A binder to this site on a DUF86 domain-containing protein from Chloroflexota faced a mixed chemical problem. The target's helices presented leucine and isoleucine side chains among charged and polar ones, next to a loop rich in aspartate. Covering nonpolar surface is generally favorable, but taking water away from a charge is costly unless a partner replaces it. All effects on binding described here, like the structures behind them, were predicted by computation, and none was measured.

The target sequence was: MVDIQTVIERLEALRVYLAELDRYARYSFDELTSDFVKYRAAERSLQLTAQAIVDIATHIVTADYDTRVQDYRQAIESLGEEGVLPPVFAERLAPIASFRNILVHEYLAIDPVKLYDILIHGRADIEEFGQRIAVYLQDAGDVDNEVSNE

The starting minibinder, of 66 residues, was: MPRRRFTDEERAEMMAEALEILGRRAEEAGGETREEIRRGPKDPVARIDWAIIYLELWLERRRARQ

Predicted structure:
């Protein structure tokens, strides 16, 4: 079974990173990319966001669906297959896992244009992920109680 | 651990309580006003925070029913 407290802690981290991303999204492309400190902060917050999403996804699919995943993109796609997320949304979200992989391979540079695009347009998907996970956890907890009694 | 499901009314009460807590926190942090929050938070951070507060209340009440 999913440890709900663990997922809450990851959602709290997502909230912090999303708030950071909201601040960085106020910069124009030139402002963000011309300041090394701002750029690194935005890059790091995006990477940590991706890590939190993947961690939540991996935890749910392994704990509630006994699913072994081969990679982080597969963890997010599995949430769509199991009905935790709408499949179309899971497909849209799954590429965020690539930012987590870029963290691991630090010699790879993120295209600043792509990073900025995700900073500006990806925050809505991050929020939707958090909302849908919260709904899932509430429903799973209630159903689990009734199923266990029966 | 057998526990009865929360009713729709109990869930609505927890959602409303979470919304009031969210409004206070958002206003203190310089974000959306309490009135804006009552009409439905628009800020993505506020919307995640609403979900977190709701889950915390849900857990607290679930534990209290043991």

The binder laid its third helix against the target's helices, while Arg5 and Arg11, earlier in its chain, reached the acidic loop. Each variant carried mutations in the binder and was compared with the template, meaning the best design up to that point.

The first variant, p.Asp49Glu, ranked better and became the template. In helix 3, Asp49 had rested against target Arg15 and formed a salt bridge with it. Glutamate, which carries the same charge on a side chain one methylene longer, kept the contact but lost the salt bridge. The contacts therefore did not explain the gain.

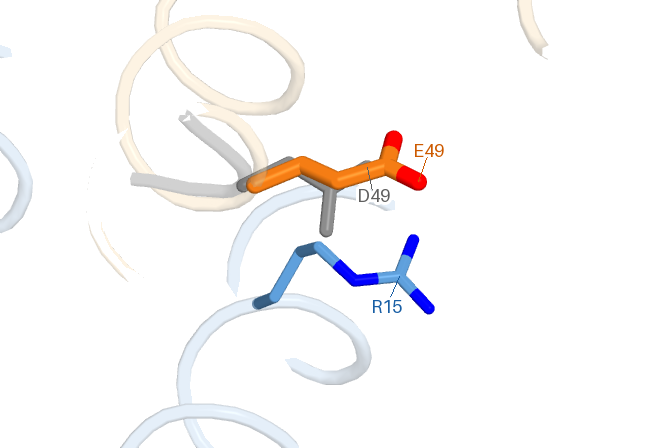
The p.Asp49Glu mutation beside target Arg15, with the old side chain in gray, the new one in orange and the target in blue. Throughout, dashed lines are the polar contacts of just the one model drawn; the discussion ignores those that don't recur across predictions.

Combining p.Glu49Lys with p.Arg62Pro made the modelled interaction far weaker, and the binder could no longer be placed reliably. Glu49 had lain against target Arg15, while Arg62 had touched target Gly141 and paired with target Asp142. Lysine may have been repelled by Arg15, and proline, which lacks a backbone amide hydrogen, may have disturbed helix 3 besides removing a salt bridge. Either could have been responsible.

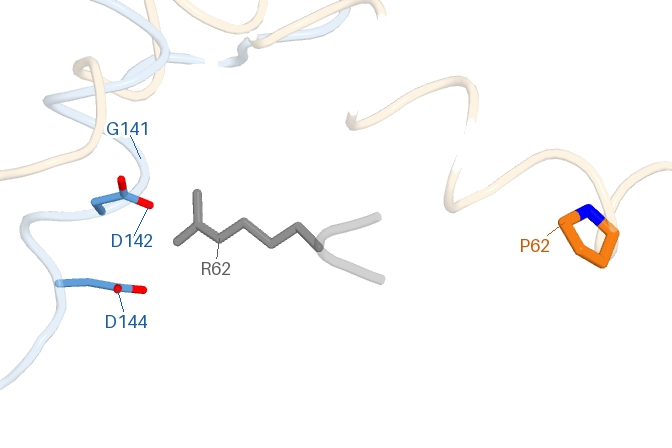
The p.Arg62Pro mutation, superimposed on the template's pose, near target Gly141, Asp142 and Asp144.

The mutation p.Ile48Lys was predicted to be severely damaging. Ile48, in helix 3, had fitted against target Arg15, Leu18 and Glu127, but the variant gave no dependable complex to inspect. A likely reason was the cost of partly burying a charge beside a leucine, which the nearby glutamate apparently could not repay.

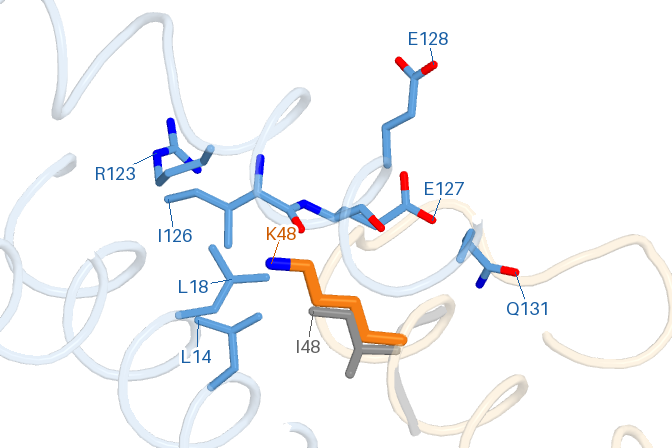
The p.Ile48Lys mutation, superimposed on the template's pose, among target residues including Leu14, Leu18 and Glu127.

With p.Ile52Ser, the design ranked worse. One helical turn beyond position 48, Ile52 had covered target Leu11, Glu12 and Arg15, whereas the small, polar serine only grazed Leu11 and Glu12. Binder Trp58 also lost contact with target Gln138. New contacts between the binder's N-terminal loop and the target's acidic loop did not compensate, suggesting that nonpolar bulk at position 52 mattered more.

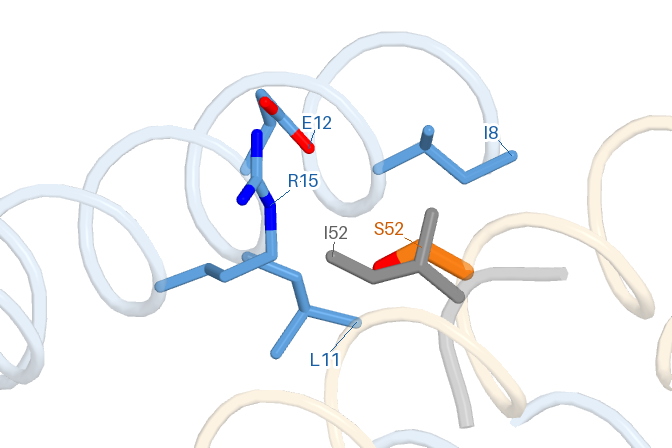
The p.Ile52Ser mutation with target Ile8, Leu11, Glu12 and Arg15.

A variant carrying p.Pro44Ala and p.Ile52Asp ranked far worse, and its placement on the target was uncertain. Pro44, at the start of helix 3, had contacted target Glu127. Aspartate at position 52 would have brought a negative charge up to target Leu11 and Glu12, a poor match for both. That reading agreed with the serine result, although a contribution from the alanine could not be excluded.

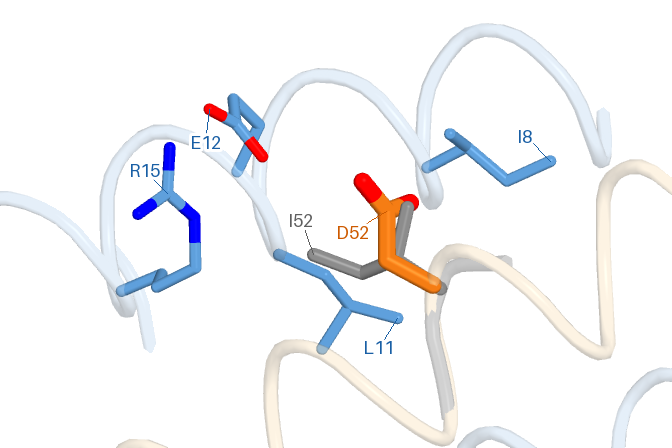
The p.Ile52Asp mutation, superimposed on the template's pose, facing target Ile8, Leu11, Glu12 and Arg15.

Together, p.Trp58Ile and p.Arg62Glu were predicted to be tolerated, and the template stayed as it was. Late in helix 3, Trp58 had spanned target Ile4, Gln138 and Gly141, of which isoleucine retained only Gln138. Glu62 gave up the arginine's contacts with target Gly141 and Asp142 and merely brushed target Ile4, which binder Leu55 now reached. Neither the large ring nor this salt bridge to Asp142 appeared essential.

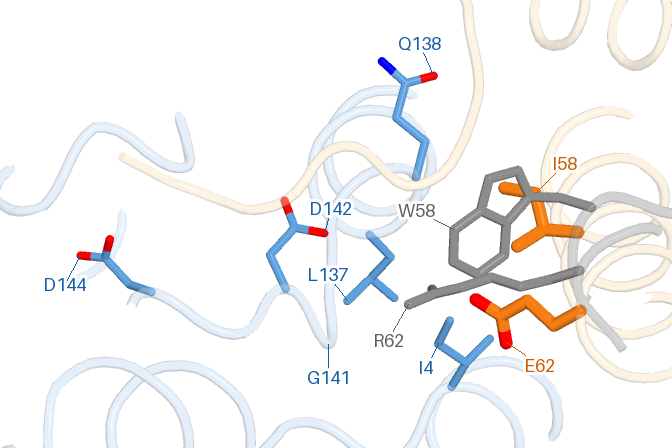
The p.Trp58Ile and p.Arg62Glu mutations with target residues including Ile4, Gln138, Gly141 and Asp142.

With p.Ile48Leu, the modelled interaction became far stronger, and the mutation joined Glu49 in the template. Isoleucine had contacted target Arg15, Leu18 and Glu127, while leucine sat against target Arg15 and Gly130. The two side chains are isomers, but leucine branches farther from the backbone and is more at home in a helix. It may have fitted better into the space beside the glycine, which has no side chain. Set against the lysine variant, this suggested that the site was sensitive to shape as well as polarity.

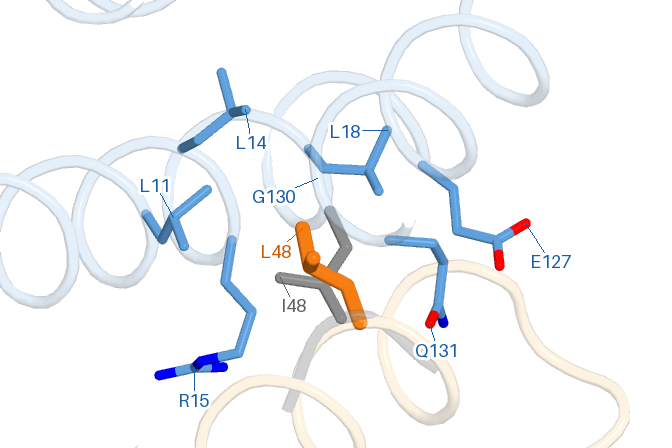
The p.Ile48Leu mutation among target residues including Arg15, Leu18, Glu127 and Gly130.

The pair p.Trp50Leu and p.Arg63Val ranked better, and both were carried forward. Position 50 had no lasting target contact before or after, and valine lost the faint contact of Arg63 with target Gln5. Elsewhere, binder Arg3 and Arg5 gained hydrogen bonds to the backbone of target Val143 and Asp139, respectively, and binder Arg4 met target Asn145. Other contacts disappeared, including the hydrogen bond from binder Tyr54 to target Gln138. The benefit of these helix 3 mutations was presumably indirect and could not be assigned to either one.

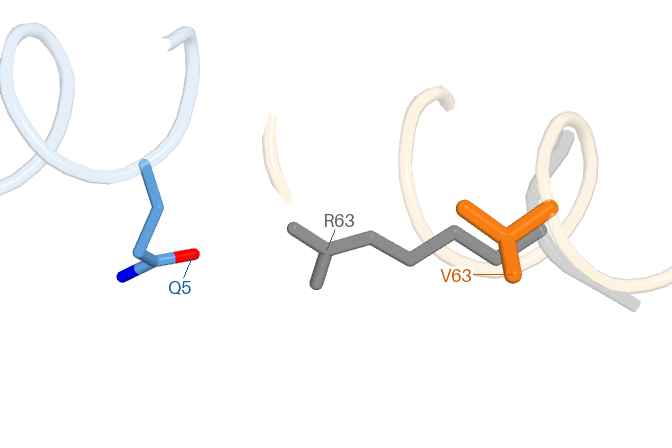
The p.Arg63Val mutation near target Gln5.

Introducing p.Trp58Lys weakened the modelled interaction. Tryptophan had lain against target Ile4 and Gln138. Lysine left Ile4 but kept Gln138, hydrogen-bonded to its backbone and formed salt bridges with target Asp139 and Asp142. Meanwhile, binder Arg5 lost its hydrogen bonds to the backbone of those aspartates, and binder Ile52 lost contact with target Arg15. Since isoleucine had also left Ile4 in a tolerated variant, competition between lysine and Arg5 was a more plausible cause than loss of the ring alone.

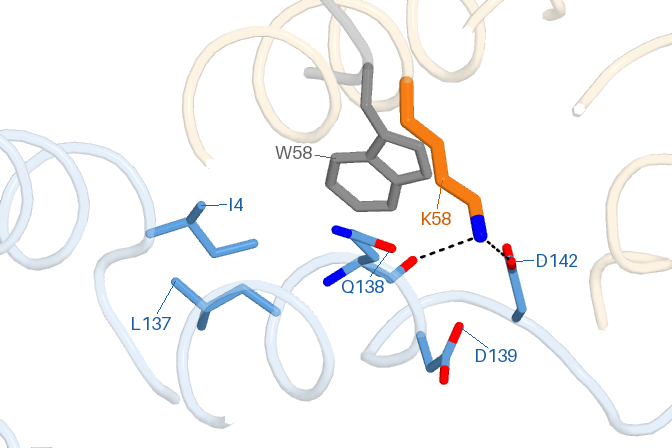
The p.Trp58Lys mutation with target Ile4, Leu137, Gln138, Asp139 and Asp142.

The ranking hardly moved with p.Leu59Ala, which was not retained. Leu59 had leaned on target Ile4, which alanine could scarcely reach. Binder Trp58 and Arg62 gained contacts with target Gly141, while the binder's N-terminal loop lost some hydrogen bonds. Nonpolar bulk seemed less important this far along helix 3 than at position 52.

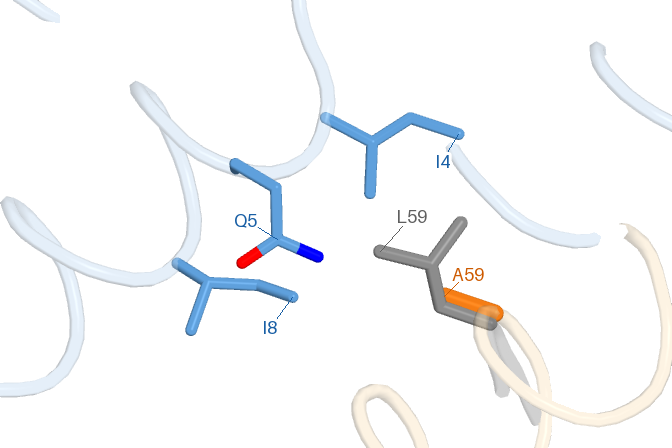
The p.Leu59Ala mutation beside target Ile4, Gln5 and Ile8.

The combination of p.Arg4Phe and p.Arg47Asn was predicted to be damaging. In helix 3, Arg47 had formed a salt bridge with target Glu127. Neutral asparagine still touched that glutamate and preserved the backbone hydrogen bond to target Gln131, but replaced the ion pair with a hydrogen bond. In the binder's loop, Phe4 made only glancing contacts where arginine had rested on target Asn145, and Arg5 lost its bonds to target Asp139. Loss of the charge at position 47 was a reasonable explanation, though no variant isolated it.

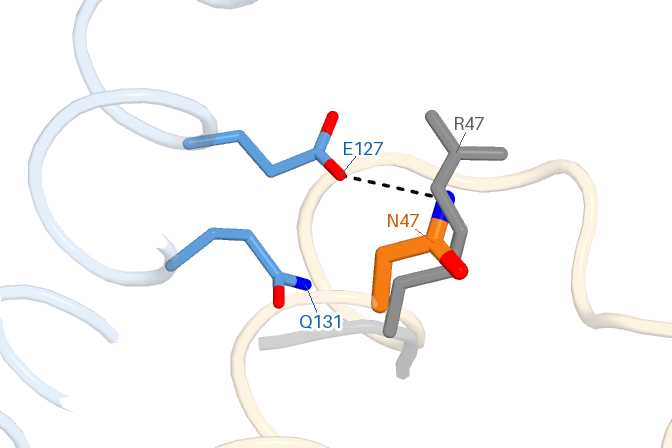
The p.Arg47Asn mutation with target Glu127 and Gln131.

On its own, p.Arg4Trp ranked about level with the template and was not adopted. Tryptophan exchanged the contact with target Asn145 for a slight one with target Asp142. As in the preceding variant, binder Arg3 lost its hydrogen bond to target Val143, and binder Arg5 its bonds to target Asp139. That these losses were tolerated here pointed indirectly to position 47 as the source of the earlier decline.

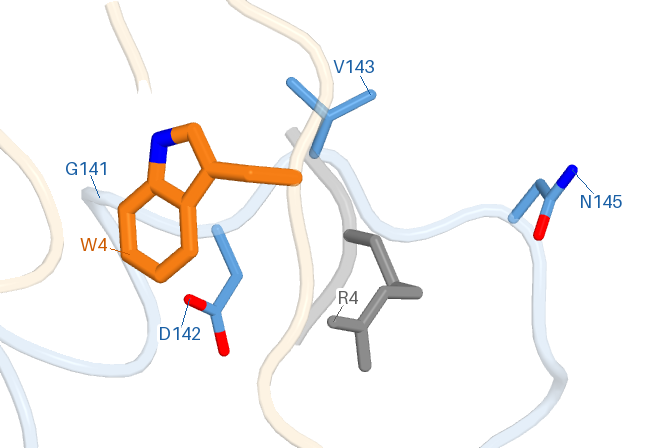
The p.Arg4Trp mutation near target Gly141, Asp142, Val143 and Asn145.

The p.Arg62Lys variant left the modelled interaction essentially unchanged, so the template kept arginine. The salt bridge to target Asp142 gave way to a hydrogen bond with the backbone of target Gly141. Along with the earlier glutamate variant, this implied that the ion pair contributed little, perhaps because water competes well for charges at the edge of an interface.

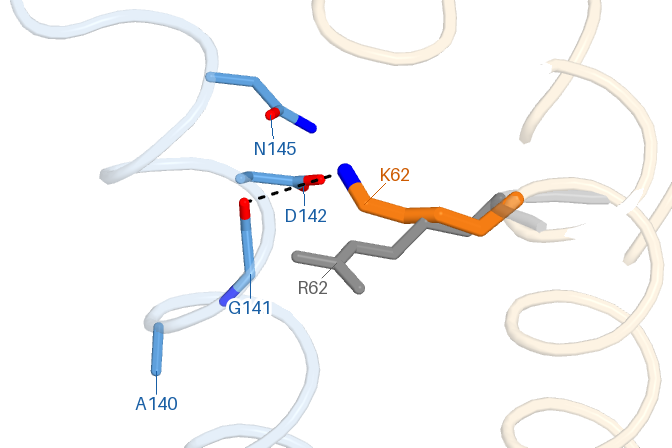
The p.Arg62Lys mutation with target Ala140, Gly141, Asp142 and Asn145.

Pairing p.Arg4Asp with p.Tyr54Arg was predicted to be neutral, and neither was kept. Asp4 only skimmed target Asp142 and Asn145, and in helix 3, Arg54 made marginal contact with target Gln138, where tyrosine had fitted closely. Binder Trp58 gained a hydrogen bond to target Asp142, which may have offset some loss. Even a reversal of charge beside the acidic loop thus seemed acceptable at position 4.

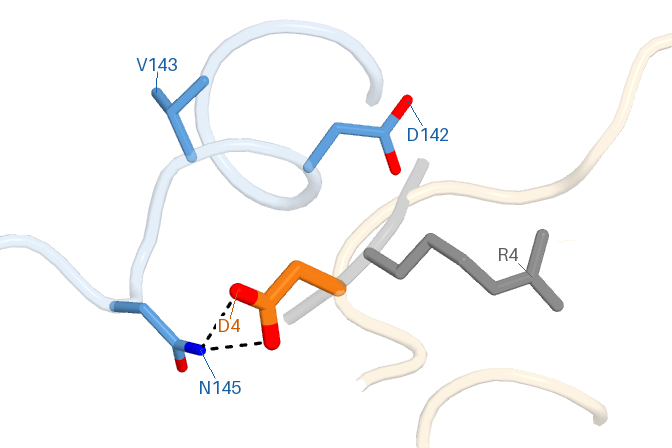
The p.Arg4Asp mutation beside target Asp142, Val143 and Asn145.

Next, p.Glu56Val ranked about the same and left the template unaltered. Both side chains reached from helix 3 to target Ile8. The glutamate probably made this contact through its methylene groups, a role that valine could fill without a charge.

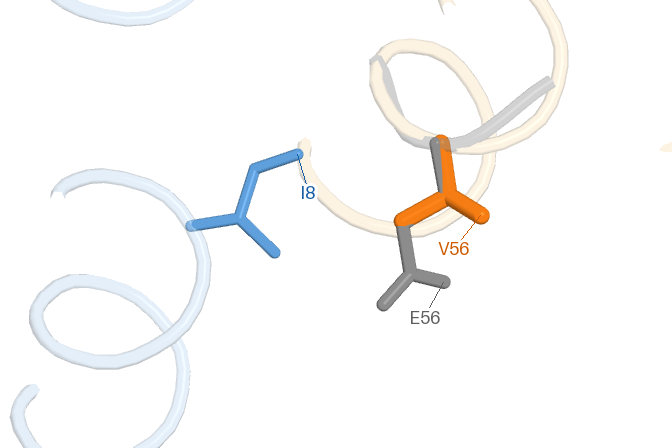
The p.Glu56Val mutation against target Ile8.

A variant with p.Arg3Tyr and p.Leu55Phe was predicted to be tolerated but did not displace the template. Tyr3 preserved the hydrogen bond to target Val143, as was reasonable for a bond between two backbones. In helix 3, Leu55 had nestled among target Ile8, Ala134, Leu137 and Gln138, and phenylalanine extended this to target Ile4 and Leu11. The largely nonpolar patch evidently had room for a ring, though the wider contact brought no net predicted gain.

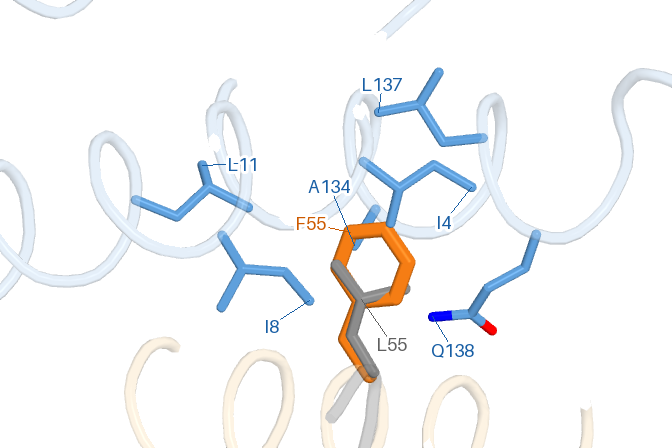
The p.Leu55Phe mutation among target Ile4, Ile8, Leu11, Ala134, Leu137 and Gln138.

With p.Pro44Tyr, the modelled interaction was about as strong as before, and proline was retained. Pro44 had lightly touched target Leu18 and Glu127, whereas tyrosine lay against both and also reached target Arg123 and Ala124. The added contacts did not account for the flat result. They may have been balanced by the loss of proline, which suits the first turn of a helix.

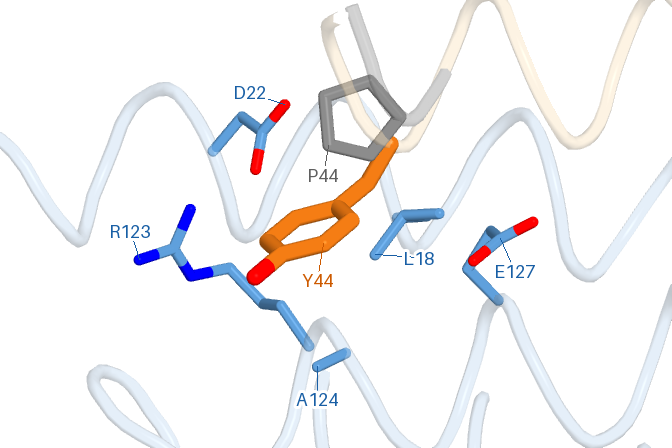
The p.Pro44Tyr mutation with target Leu18, Asp22, Arg123, Ala124 and Glu127.

The best design overall carried p.Ile48Leu, p.Asp49Glu, p.Trp50Leu and p.Arg63Val. It ranked far better than the starting design, and its interface was predicted with confidence.

Its sequence was: MPRRRFTDEERAEMMAEALEILGRRAEEAGGETREEIRRGPKDPVARLELAIIYLELWLERRVARQ

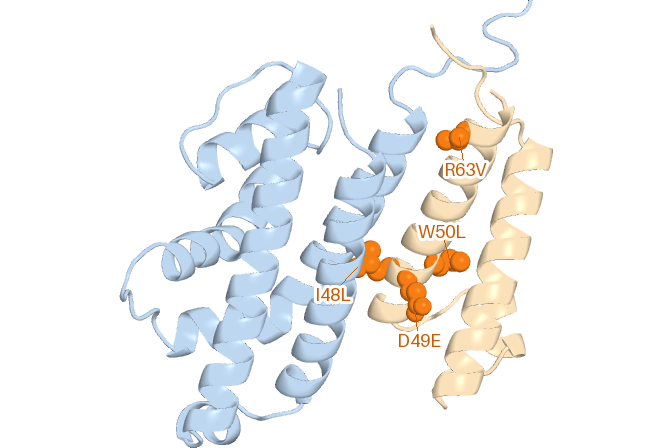
The whole final complex, with the target in pale blue, the binder in pale orange and the side chains that differ from the start as orange spheres.

For this target, the predictions favored a binder helix with a nonpolar stripe: leucine at position 48 against target Arg15 and Gly130, isoleucine at 52 against target Leu11 and Arg15, and leucine or phenylalanine at 55 among target Ile8, Ala134 and Leu137. Beside the stripe they favored complementary charges, with glutamate at 49 near target Arg15 and probably arginine at 47 opposite target Glu127. Binder Leu50 and Val63 were favored as a pair, without steady contacts of their own. Binder Arg5 engaged the target's acidic loop, although it was never itself mutated.

Binder positions 3, 4, 44, 54, 56 and 59 were more forgiving, as were 58 and 62 for some substitutions, and additional contacts alone did not ensure stronger predicted binding. The predictions argued against lysine at 48 or 58 and against a small polar or acidic residue at 52. With less certainty, because they were tested together, they also argued against a positive charge at 49 and a proline within the helix at 62.